A lysine on one of the target's strands, flanked by valine and phenylalanine, stands out in this binding site. The target is a GIY-YIG nuclease family protein from a Betaproteobacteria bacterium, possibly a single domain of it, and the binder is a nanobody. Nothing here is measured: the structures are predicted, and each verdict on binding reflects how a model judges the interface.

Target sequence: MAHLSTRALAARARAAKRWYVYLILCRRGAIYTGIARNVAVRYAQHVAGTGARYTHANPPSCLLVKFACLNQSEASRMEAAIKRLAASDKRKLVDKTGATVRKLLFG

Starting nanobody: EVQLVESGGGLVQAGGSLRLSCAASGRTFDIYAMGWFRQAPGKERTFVARIFWDNGNTYYADSVKGRFTISRDNAKNTVYLQMNSLKPEDTAIYYCAADVFSGSGVLDDYWGQGTQVTVSS

Predicted complex (target, then binder):
Amino acid sequence: MAHLSTRALAARARAAKRWYVYLILCRRGAIYTGIARNVAVRYAQHVAGTGARYTHANPPSCLLVKFACLNQSEASRMEAAIKRLAASDKRKLVDKTGATVRKLLFG
Amino acid sequence: EVQLVESGGGLVQAGGSLRLSCAASGRTFDIYAMGWFRQAPGKERTFVARIFWDNGNTYYADSVKGRFTISRDNAKNTVYLQMNSLKPEDTAIYYCAADVFSGSGVLDDYWGQGTQVTVSS
């Protein structure tokens, strides 16, 4: 373990427990929304065609953004809220910080 | 909390380069992500580039891919935006922003004052 302050160690422990909502740009402009603890691993599964039926049928072009959430419950709520948005509104989320997105969706 | 100070803006001819810096201070261990956004006159502020603290992954707007590079120095308190092959369309105020977790786990954001980049013909 690197020599880190107690505050830094606590921050790293909190980071390890976070869940994320992520948005994938798929072929023809469709946007897939999902949640994961490790977005890089999950995105790799989507690229490999083993992530979801949707992304198997609509291969990923890129990972647009991820937003940190406190826990799985918050990530699930945020995922649901994002899935209700039109594709153009989902794309506009890229232009915001995670904190601003959270405020917009949960208010 | 967290303070962000941008520098490095200025006037440059098309095809030229600039490097923007954003120095972060305060609760820097709680930063989740930092990024650059820009606002051209009469336009909405748009995303340019983002770097995540957990794994160092970077993301870019399509309009800047291949030309701009976001990076973080070893001190972990400064992020950079290296802007190459600048075009007049890159003219904007560039803002640094950070997403930061509070001690209670609430996510909040912090913004710098902005630095003007002007790319002349």

Numbering runs sequentially along each chain and follows no antibody scheme. The lysine is the target's Lys66, met by the binder's CDR1 and CDR2 loops. CDR3 and the framework cover a second patch, target residues Val94 to Thr100. Each step makes replacements in the binder and is compared with the working design, the best so far.

Problem: What happens when Y32F in CDR1 is paired with D109N in CDR3?

Solution: Predicted affinity falls sharply, and the model cannot place the binder reliably. In the working design, Tyr32 lies against the target's Tyr20 and Ala68 and hydrogen-bonds to its Lys66 backbone, while Asp109 bonds to the target's Thr97 and Thr100. Phenylalanine lacks the hydroxyl and asparagine the charge, so either loss could matter.

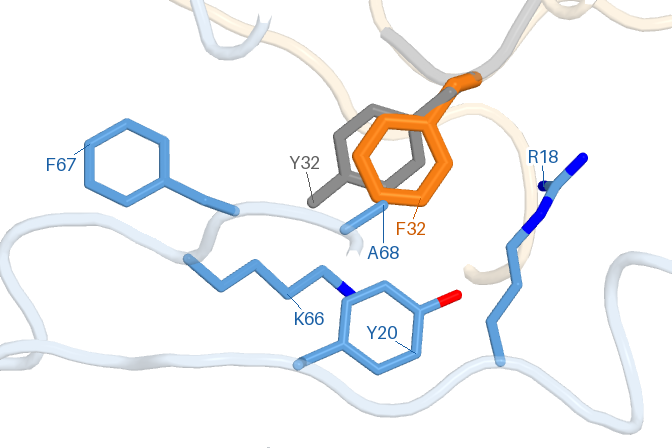
Y32F overlaid on the earlier pose, with the old side chain gray, the new one orange, and target residues including Tyr20, Lys66 and Ala68 blue. Each close-up shows one of several predicted models, with close polar atoms joined by dashes; the discussion ignores those that don't recur across predictions.

Problem: How does the binder respond to F29D in CDR1 with S102A in CDR3?

Solution: Predicted affinity falls, leaving the pose uncertain. Phe29 rests on the target's helical Ala8, whereas Ser102 has no steady partner. A charge may sit poorly against that nonpolar spot, though the replacements are not separated.

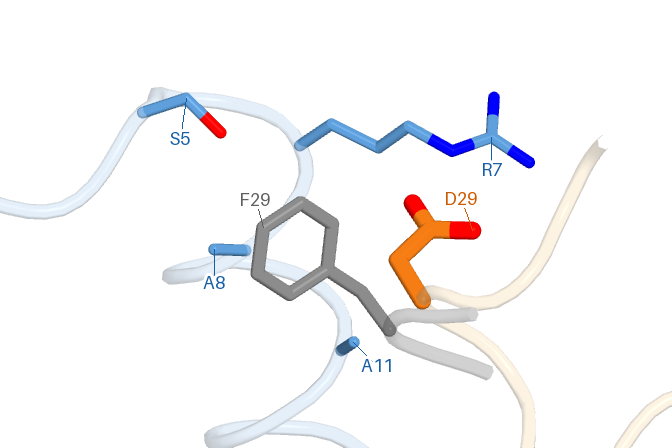
F29D overlaid on the earlier pose near target Arg7 and Ala8.

Problem: What comes of R50P and D54Y, both in CDR2?

Solution: The result is a steep fall in predicted affinity, with no dependable pose. Arg50 donates hydrogen bonds to the target backbone at Val94 and Lys96, and Asp54 forms a salt bridge with target Lys66. Proline cannot supply those bonds, nor tyrosine the negative charge.

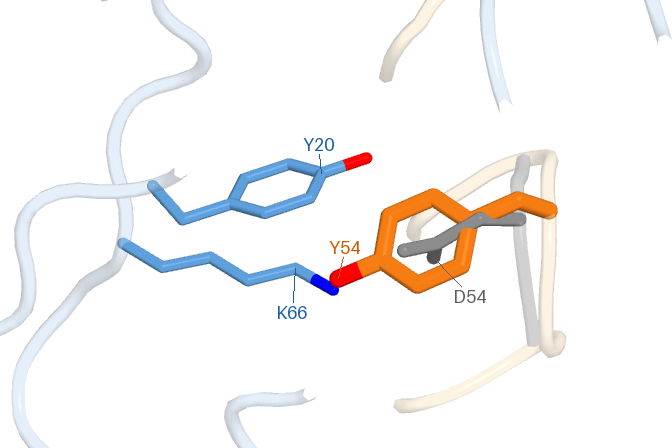
D54Y overlaid on the earlier pose beside target Tyr20 and Lys66.

Problem: What does F52K in CDR2 do alone?

Solution: Predicted affinity falls a long way, and the binder finds no clear placement. Phe52 lies against the target's Lys66. A lysine here probably trades useful packing for repulsion between positive charges.

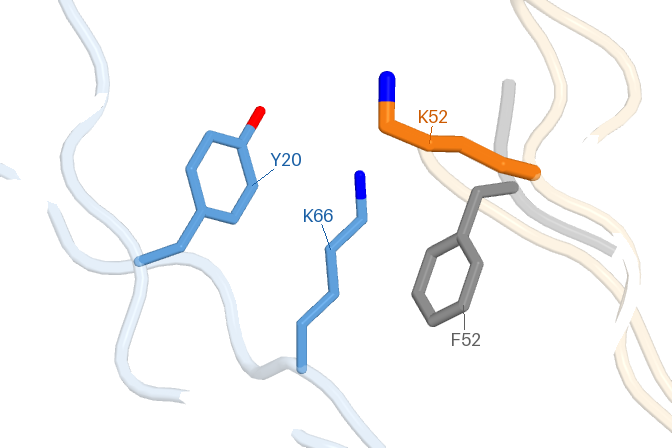
F52K overlaid on the earlier pose beside target Tyr20 and Lys66.

Problem: How do Y32A and D99K, in CDR1 and CDR3, fare together?

Solution: They bring a large fall in predicted affinity and an unresolved pose. Alanine removes Tyr32's ring and hydroxyl. Asp99 accepts hydrogen bonds from the target backbone at Gly98 and Ala99, where a helix begins. Exposed backbone NH groups there generally suit acids better than lysine, but either replacement could be responsible.

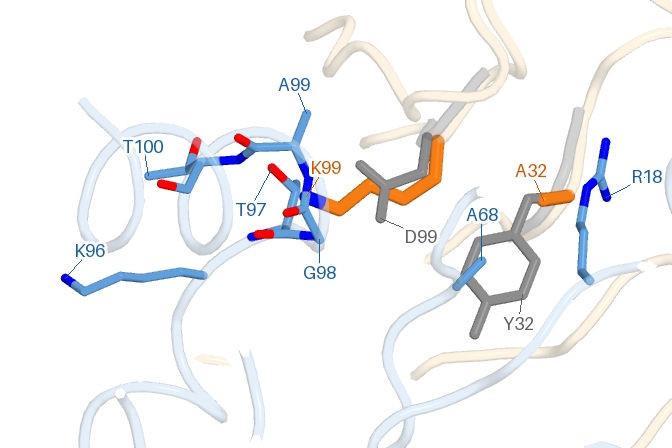
D99K and Y32A overlaid on the earlier pose, with target Arg18, Ala68 and Lys96 to Thr100.

Problem: What is the effect of R50F alone?

Solution: Predicted affinity falls heavily, and no convincing complex emerges. A phenyl ring is bulky but cannot donate hydrogen bonds, which suggests that Arg50's bonds to the backbone of target Val94 and Lys96 help anchor the binder.

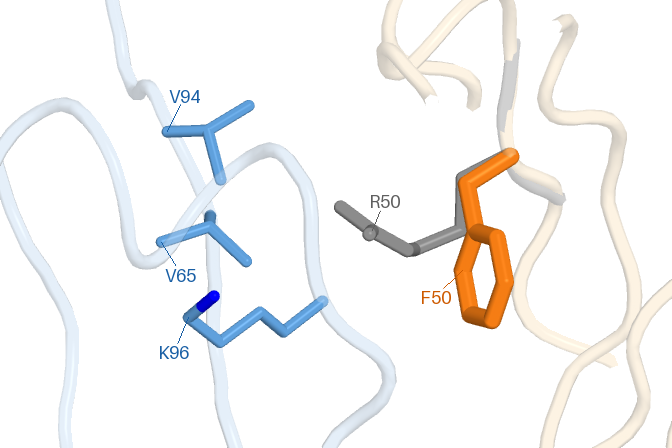
R50F overlaid on the earlier pose near target Val65, Val94 and Lys96.

Problem: What follows from F52Y and Y59L in CDR2 plus D99F?

Solution: Predicted affinity falls far, with the pose in doubt. Phe52 and Tyr59 rest on the target's Lys66 and Leu63, respectively. Losing Asp99's bonds to the target backbone is one plausible cause, but this step cannot judge the replacements individually.

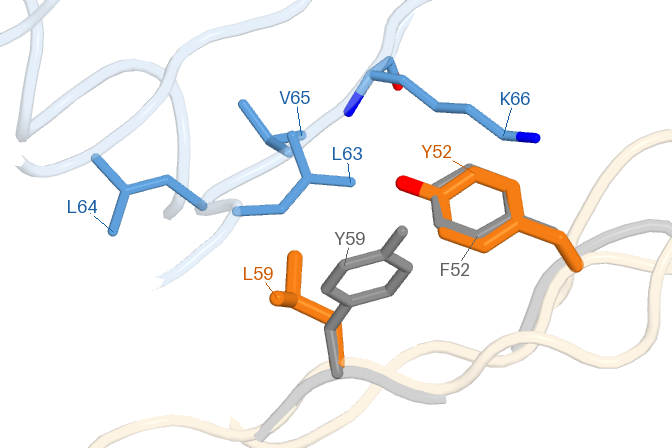
F52Y and Y59L overlaid on the earlier pose along target Leu63 to Lys66.

Problem: Where does combining D54F, Y59I and L107F lead?

Solution: It leads to a major fall in predicted affinity and no trustworthy pose. Asp54's salt bridge becomes impossible, Tyr59 loses its ring, and CDR3's Leu107, which lies on the target's small Gly98 and Ala99, grows bulkier. Any of these might contribute.

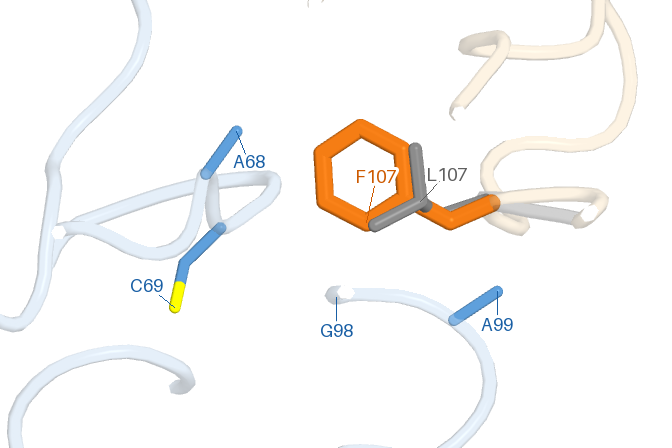
L107F overlaid on the earlier pose near target Ala68, Gly98 and Ala99.

Problem: What does N55D in CDR2 change?

Solution: Predicted affinity rises sharply, and this becomes the working design. Asn55 only grazes the target's Lys66, while the similarly sized Asp55 forms a salt bridge with it, alongside Asp54. The added charge is the likely benefit. CDR3 also gains packing, with Phe101 on the target's Cys69 and Leu70, and Leu107 on its Arg102.

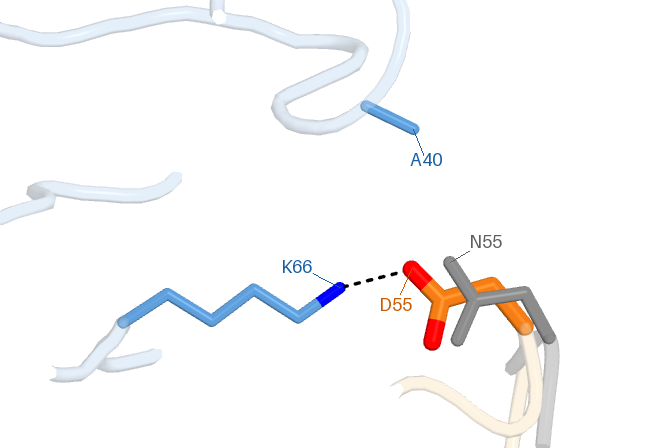
N55D beside target Ala40 and Lys66.

Problem: What happens with D55E plus A97K and D99Q in CDR3?

Solution: Predicted affinity falls steeply, and the placement becomes unreliable. Glutamate lengthens the acid facing target Lys66. Lysine adds bulk and charge where Ala97 just brushes target Thr97, and glutamine neutralizes Asp99 beside the target's helix start. Their effects cannot be disentangled.

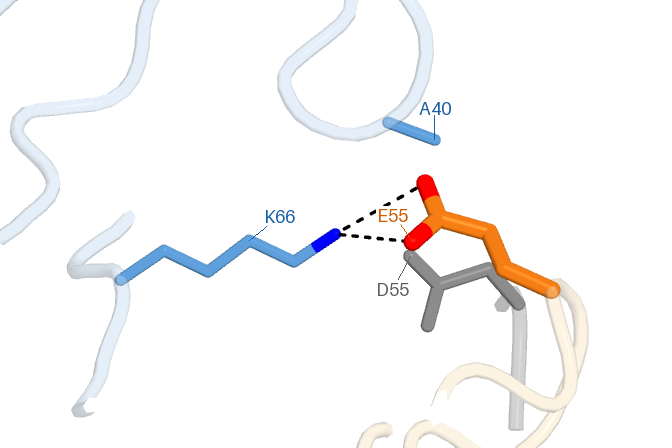
D55E beside target Ala40 and Lys66.

Problem: How does F52W compare with the working design?

Solution: Predicted affinity holds about level, so Phe52 stays. Tryptophan spreads across the target's Leu64, Val65 and Lys66 and bonds to the Lys66 backbone. CDR1 gains contacts too, but framework residues Phe37 and Phe47 lose some with target Val94 and Asp95. The gains and losses may cancel.

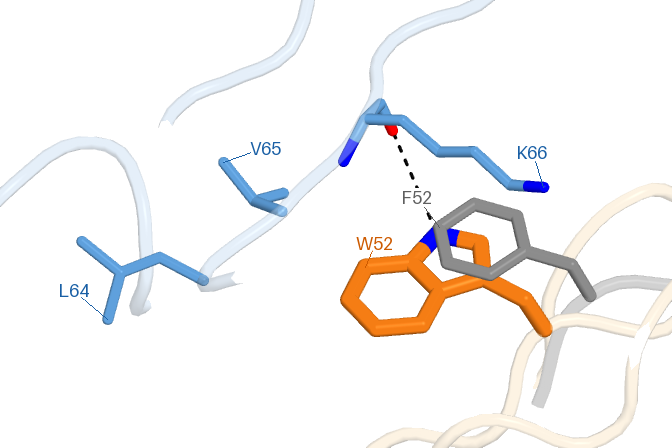
F52W against target Leu64, Val65 and Lys66.

Problem: What does D55S do alone?

Solution: A large fall in predicted affinity follows, without a credible pose. Serine cannot keep Asp55's salt bridge to the target's Lys66, and is probably too short to offer good hydrogen bonds in its place.

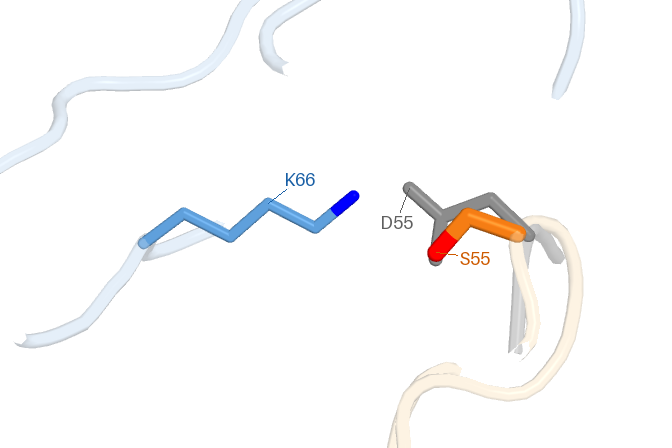
D55S overlaid on the earlier pose beside target Lys66.

Problem: What results from F29A, D99E and G103N together?

Solution: Predicted affinity rises, and all three are carried forward. Ala29 gives up Phe29's packing on the target's Arg7 and Ala8. Glu99 keeps the bond to the target's Gly98 backbone but not to Ala99. In CDR3, Asn103 bonds through its backbone to target Arg14, which Gly103 scarcely reaches.

The binder also shifts. Tyr32 and Arg50 gain bonds to the target strand's backbone, while Asp30 loses its salt bridge to target Arg14 and the framework loses some packing. A closer fit to the strand may explain the rise, but no single replacement can be credited.

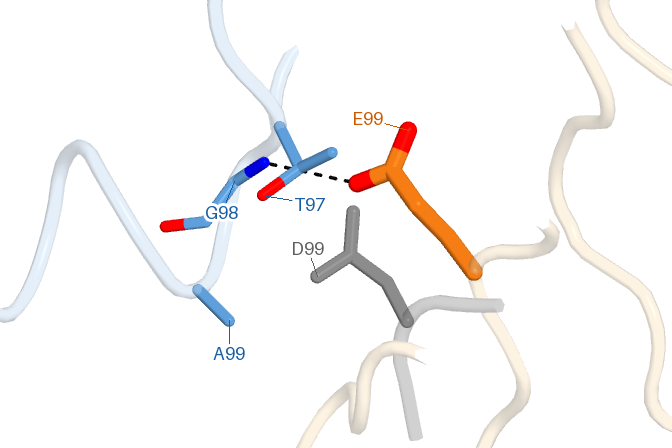
D99E beside target Thr97, Gly98 and Ala99.

Problem: How do Y59T, L107R and D109T fare as a group?

Solution: Predicted affinity falls. Thr59 keeps Tyr59's current contact with target Leu64 but loses Val94, and Thr109 bonds to target Thr97 as Asp109 does. Where Leu107 makes little contact, Arg107 bonds to the target's Ala68 backbone and forms a salt bridge with Glu74, yet comes close to its positive Arg102. The pose shifts, pulling Tyr32 off target Tyr20 and Lys66. That loss and the repulsion may outweigh the new bonds.

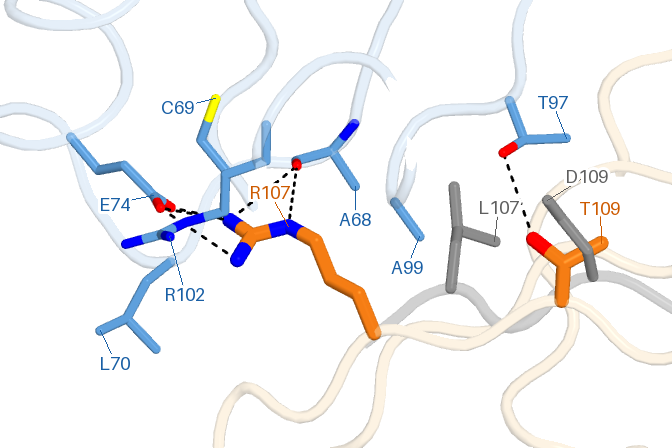
L107R and D109T with target Ala68, Glu74, Thr97 and Arg102.

Problem: What is the outcome of Y59D alone?

Solution: Predicted affinity falls drastically, and the model settles on no firm pose. Tyr59 lies on the target's Leu64 and Val94. Putting a charge against these hydrophobic side chains is probably costly.

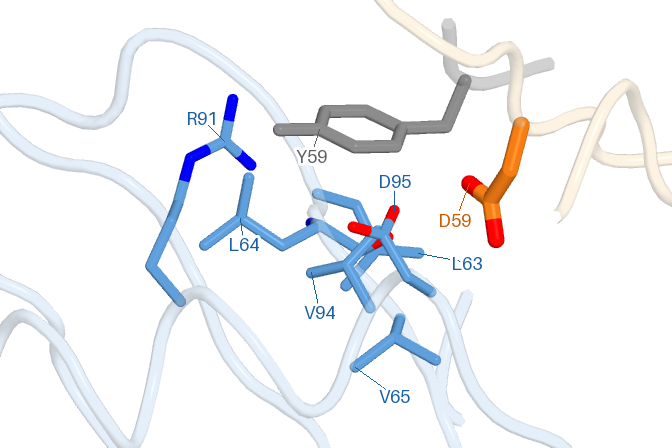
Y59D near target Leu64, Val94 and Asp95.

Problem: What happens when F52Y is paired with Y59T?

Solution: Predicted affinity rises, and the pair joins the working design. Tyr52 loses Phe52's contact with target Val65, but still lies on Lys66 and adds a hydrogen bond to its backbone. The smaller Thr59 keeps target Leu64 and releases Val94. Arg50 trades its bond to the target's Leu64 backbone for one to Lys96, and framework Asp62 gains a salt bridge with target Arg91.

Both replacements appear in earlier losing combinations, so a group's result need not apply to each member. Their separate contributions remain unknown.

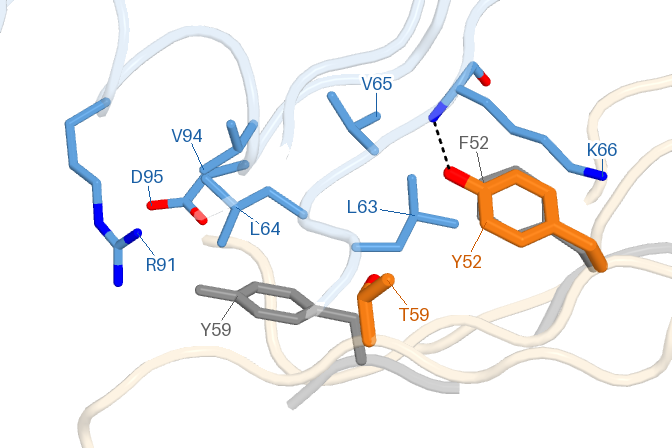
Y59T and F52Y with target Leu64, Val65, Lys66 and Val94.

Problem: What difference does D55Q make?

Solution: Predicted affinity is essentially unchanged, and Asp55 is retained. In place of the salt bridge, glutamine hydrogen-bonds to the target's Lys66, Asn38 and Ala40 backbone, and packs on Ala40. Its reach, longer than that of serine or asparagine, may compensate for the missing charge in this design.

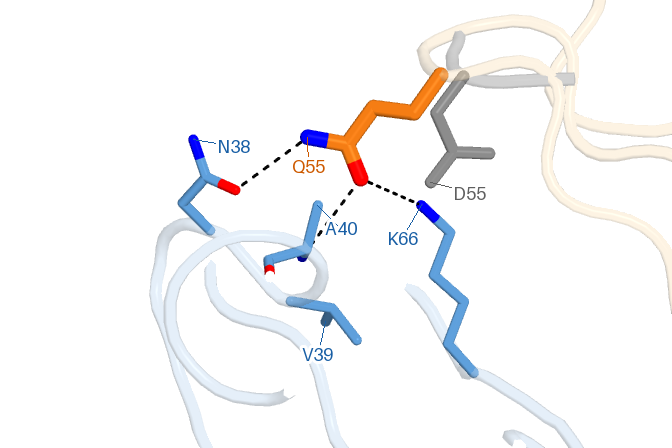
D55Q among target Asn38, Ala40 and Lys66.

Problem: What comes of S102M with D109E, both in CDR3?

Solution: Predicted affinity falls. Ser102 lightly touches the target's Arg14, and methionine finds no lasting partner. Glu109 keeps the hydrogen bond to target Thr97 but loses Asp109's packing on it. These small contact changes do not clearly explain the fall.

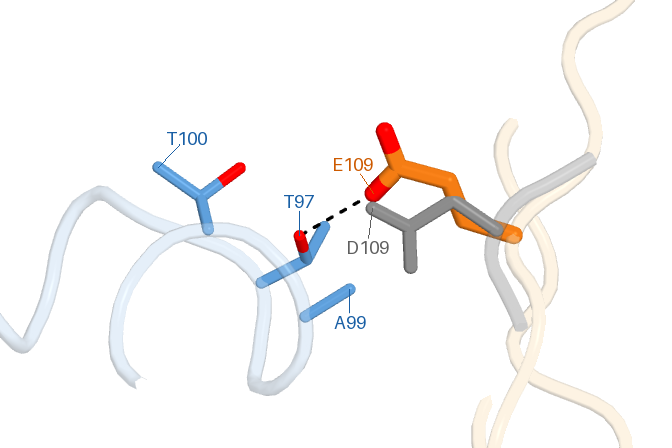
D109E near target Thr97, Ala99 and Thr100.

The best design overall carries F29A, F52Y, N55D, Y59T, D99E and G103N. Its predicted affinity is far above that of the starting nanobody, and its interface is modelled with confidence.

Final nanobody: EVQLVESGGGLVQAGGSLRLSCAASGRTADIYAMGWFRQAPGKERTFVARIYWDDGNTTYADSVKGRFTISRDNAKNTVYLQMNSLKPEDTAIYYCAAEVFSNSGVLDDYWGQGTQVTVSS

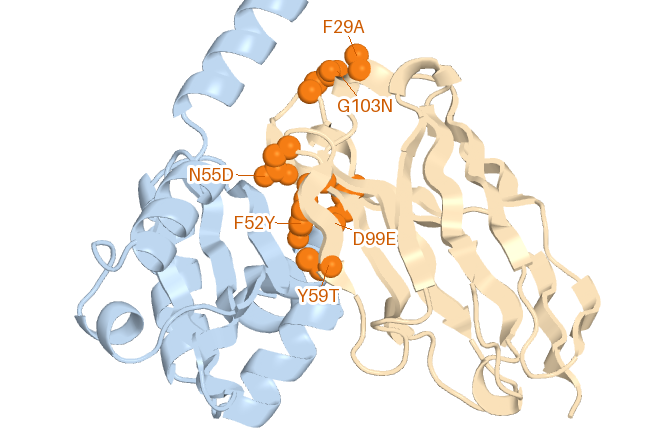
The final complex, with the target pale blue, the binder pale orange and side chains that differ from the start as orange spheres.

The predictions favor a binder that surrounds the target's Lys66. The binder's Asp54 and Asp55 pair with its charge, while Tyr32 and Tyr52 pack against it and bond to its backbone. Position 52 does well with an aromatic ring, and position 55 with aspartate or, in the later design, glutamine.

At the second patch, the predictions favor Arg50 donating hydrogen bonds to the backbone of target Val94 and Lys96. The best design also keeps an acid at binder position 99 facing the target's Gly98 backbone, and Asp109 on target Thr97, though neither position is varied alone. Around the edges, the uncharged Thr59 rests on target Leu64, Asp62 pairs with target Arg91, and Phe101 lies on target Arg18 and Ala68.

The clearest replacements to avoid, each sharply lowering predicted affinity by itself, are phenylalanine at binder position 50, lysine at 52, serine at 55 and aspartate at 59. A positive charge near the target's Arg102 is also suspect, on weaker evidence.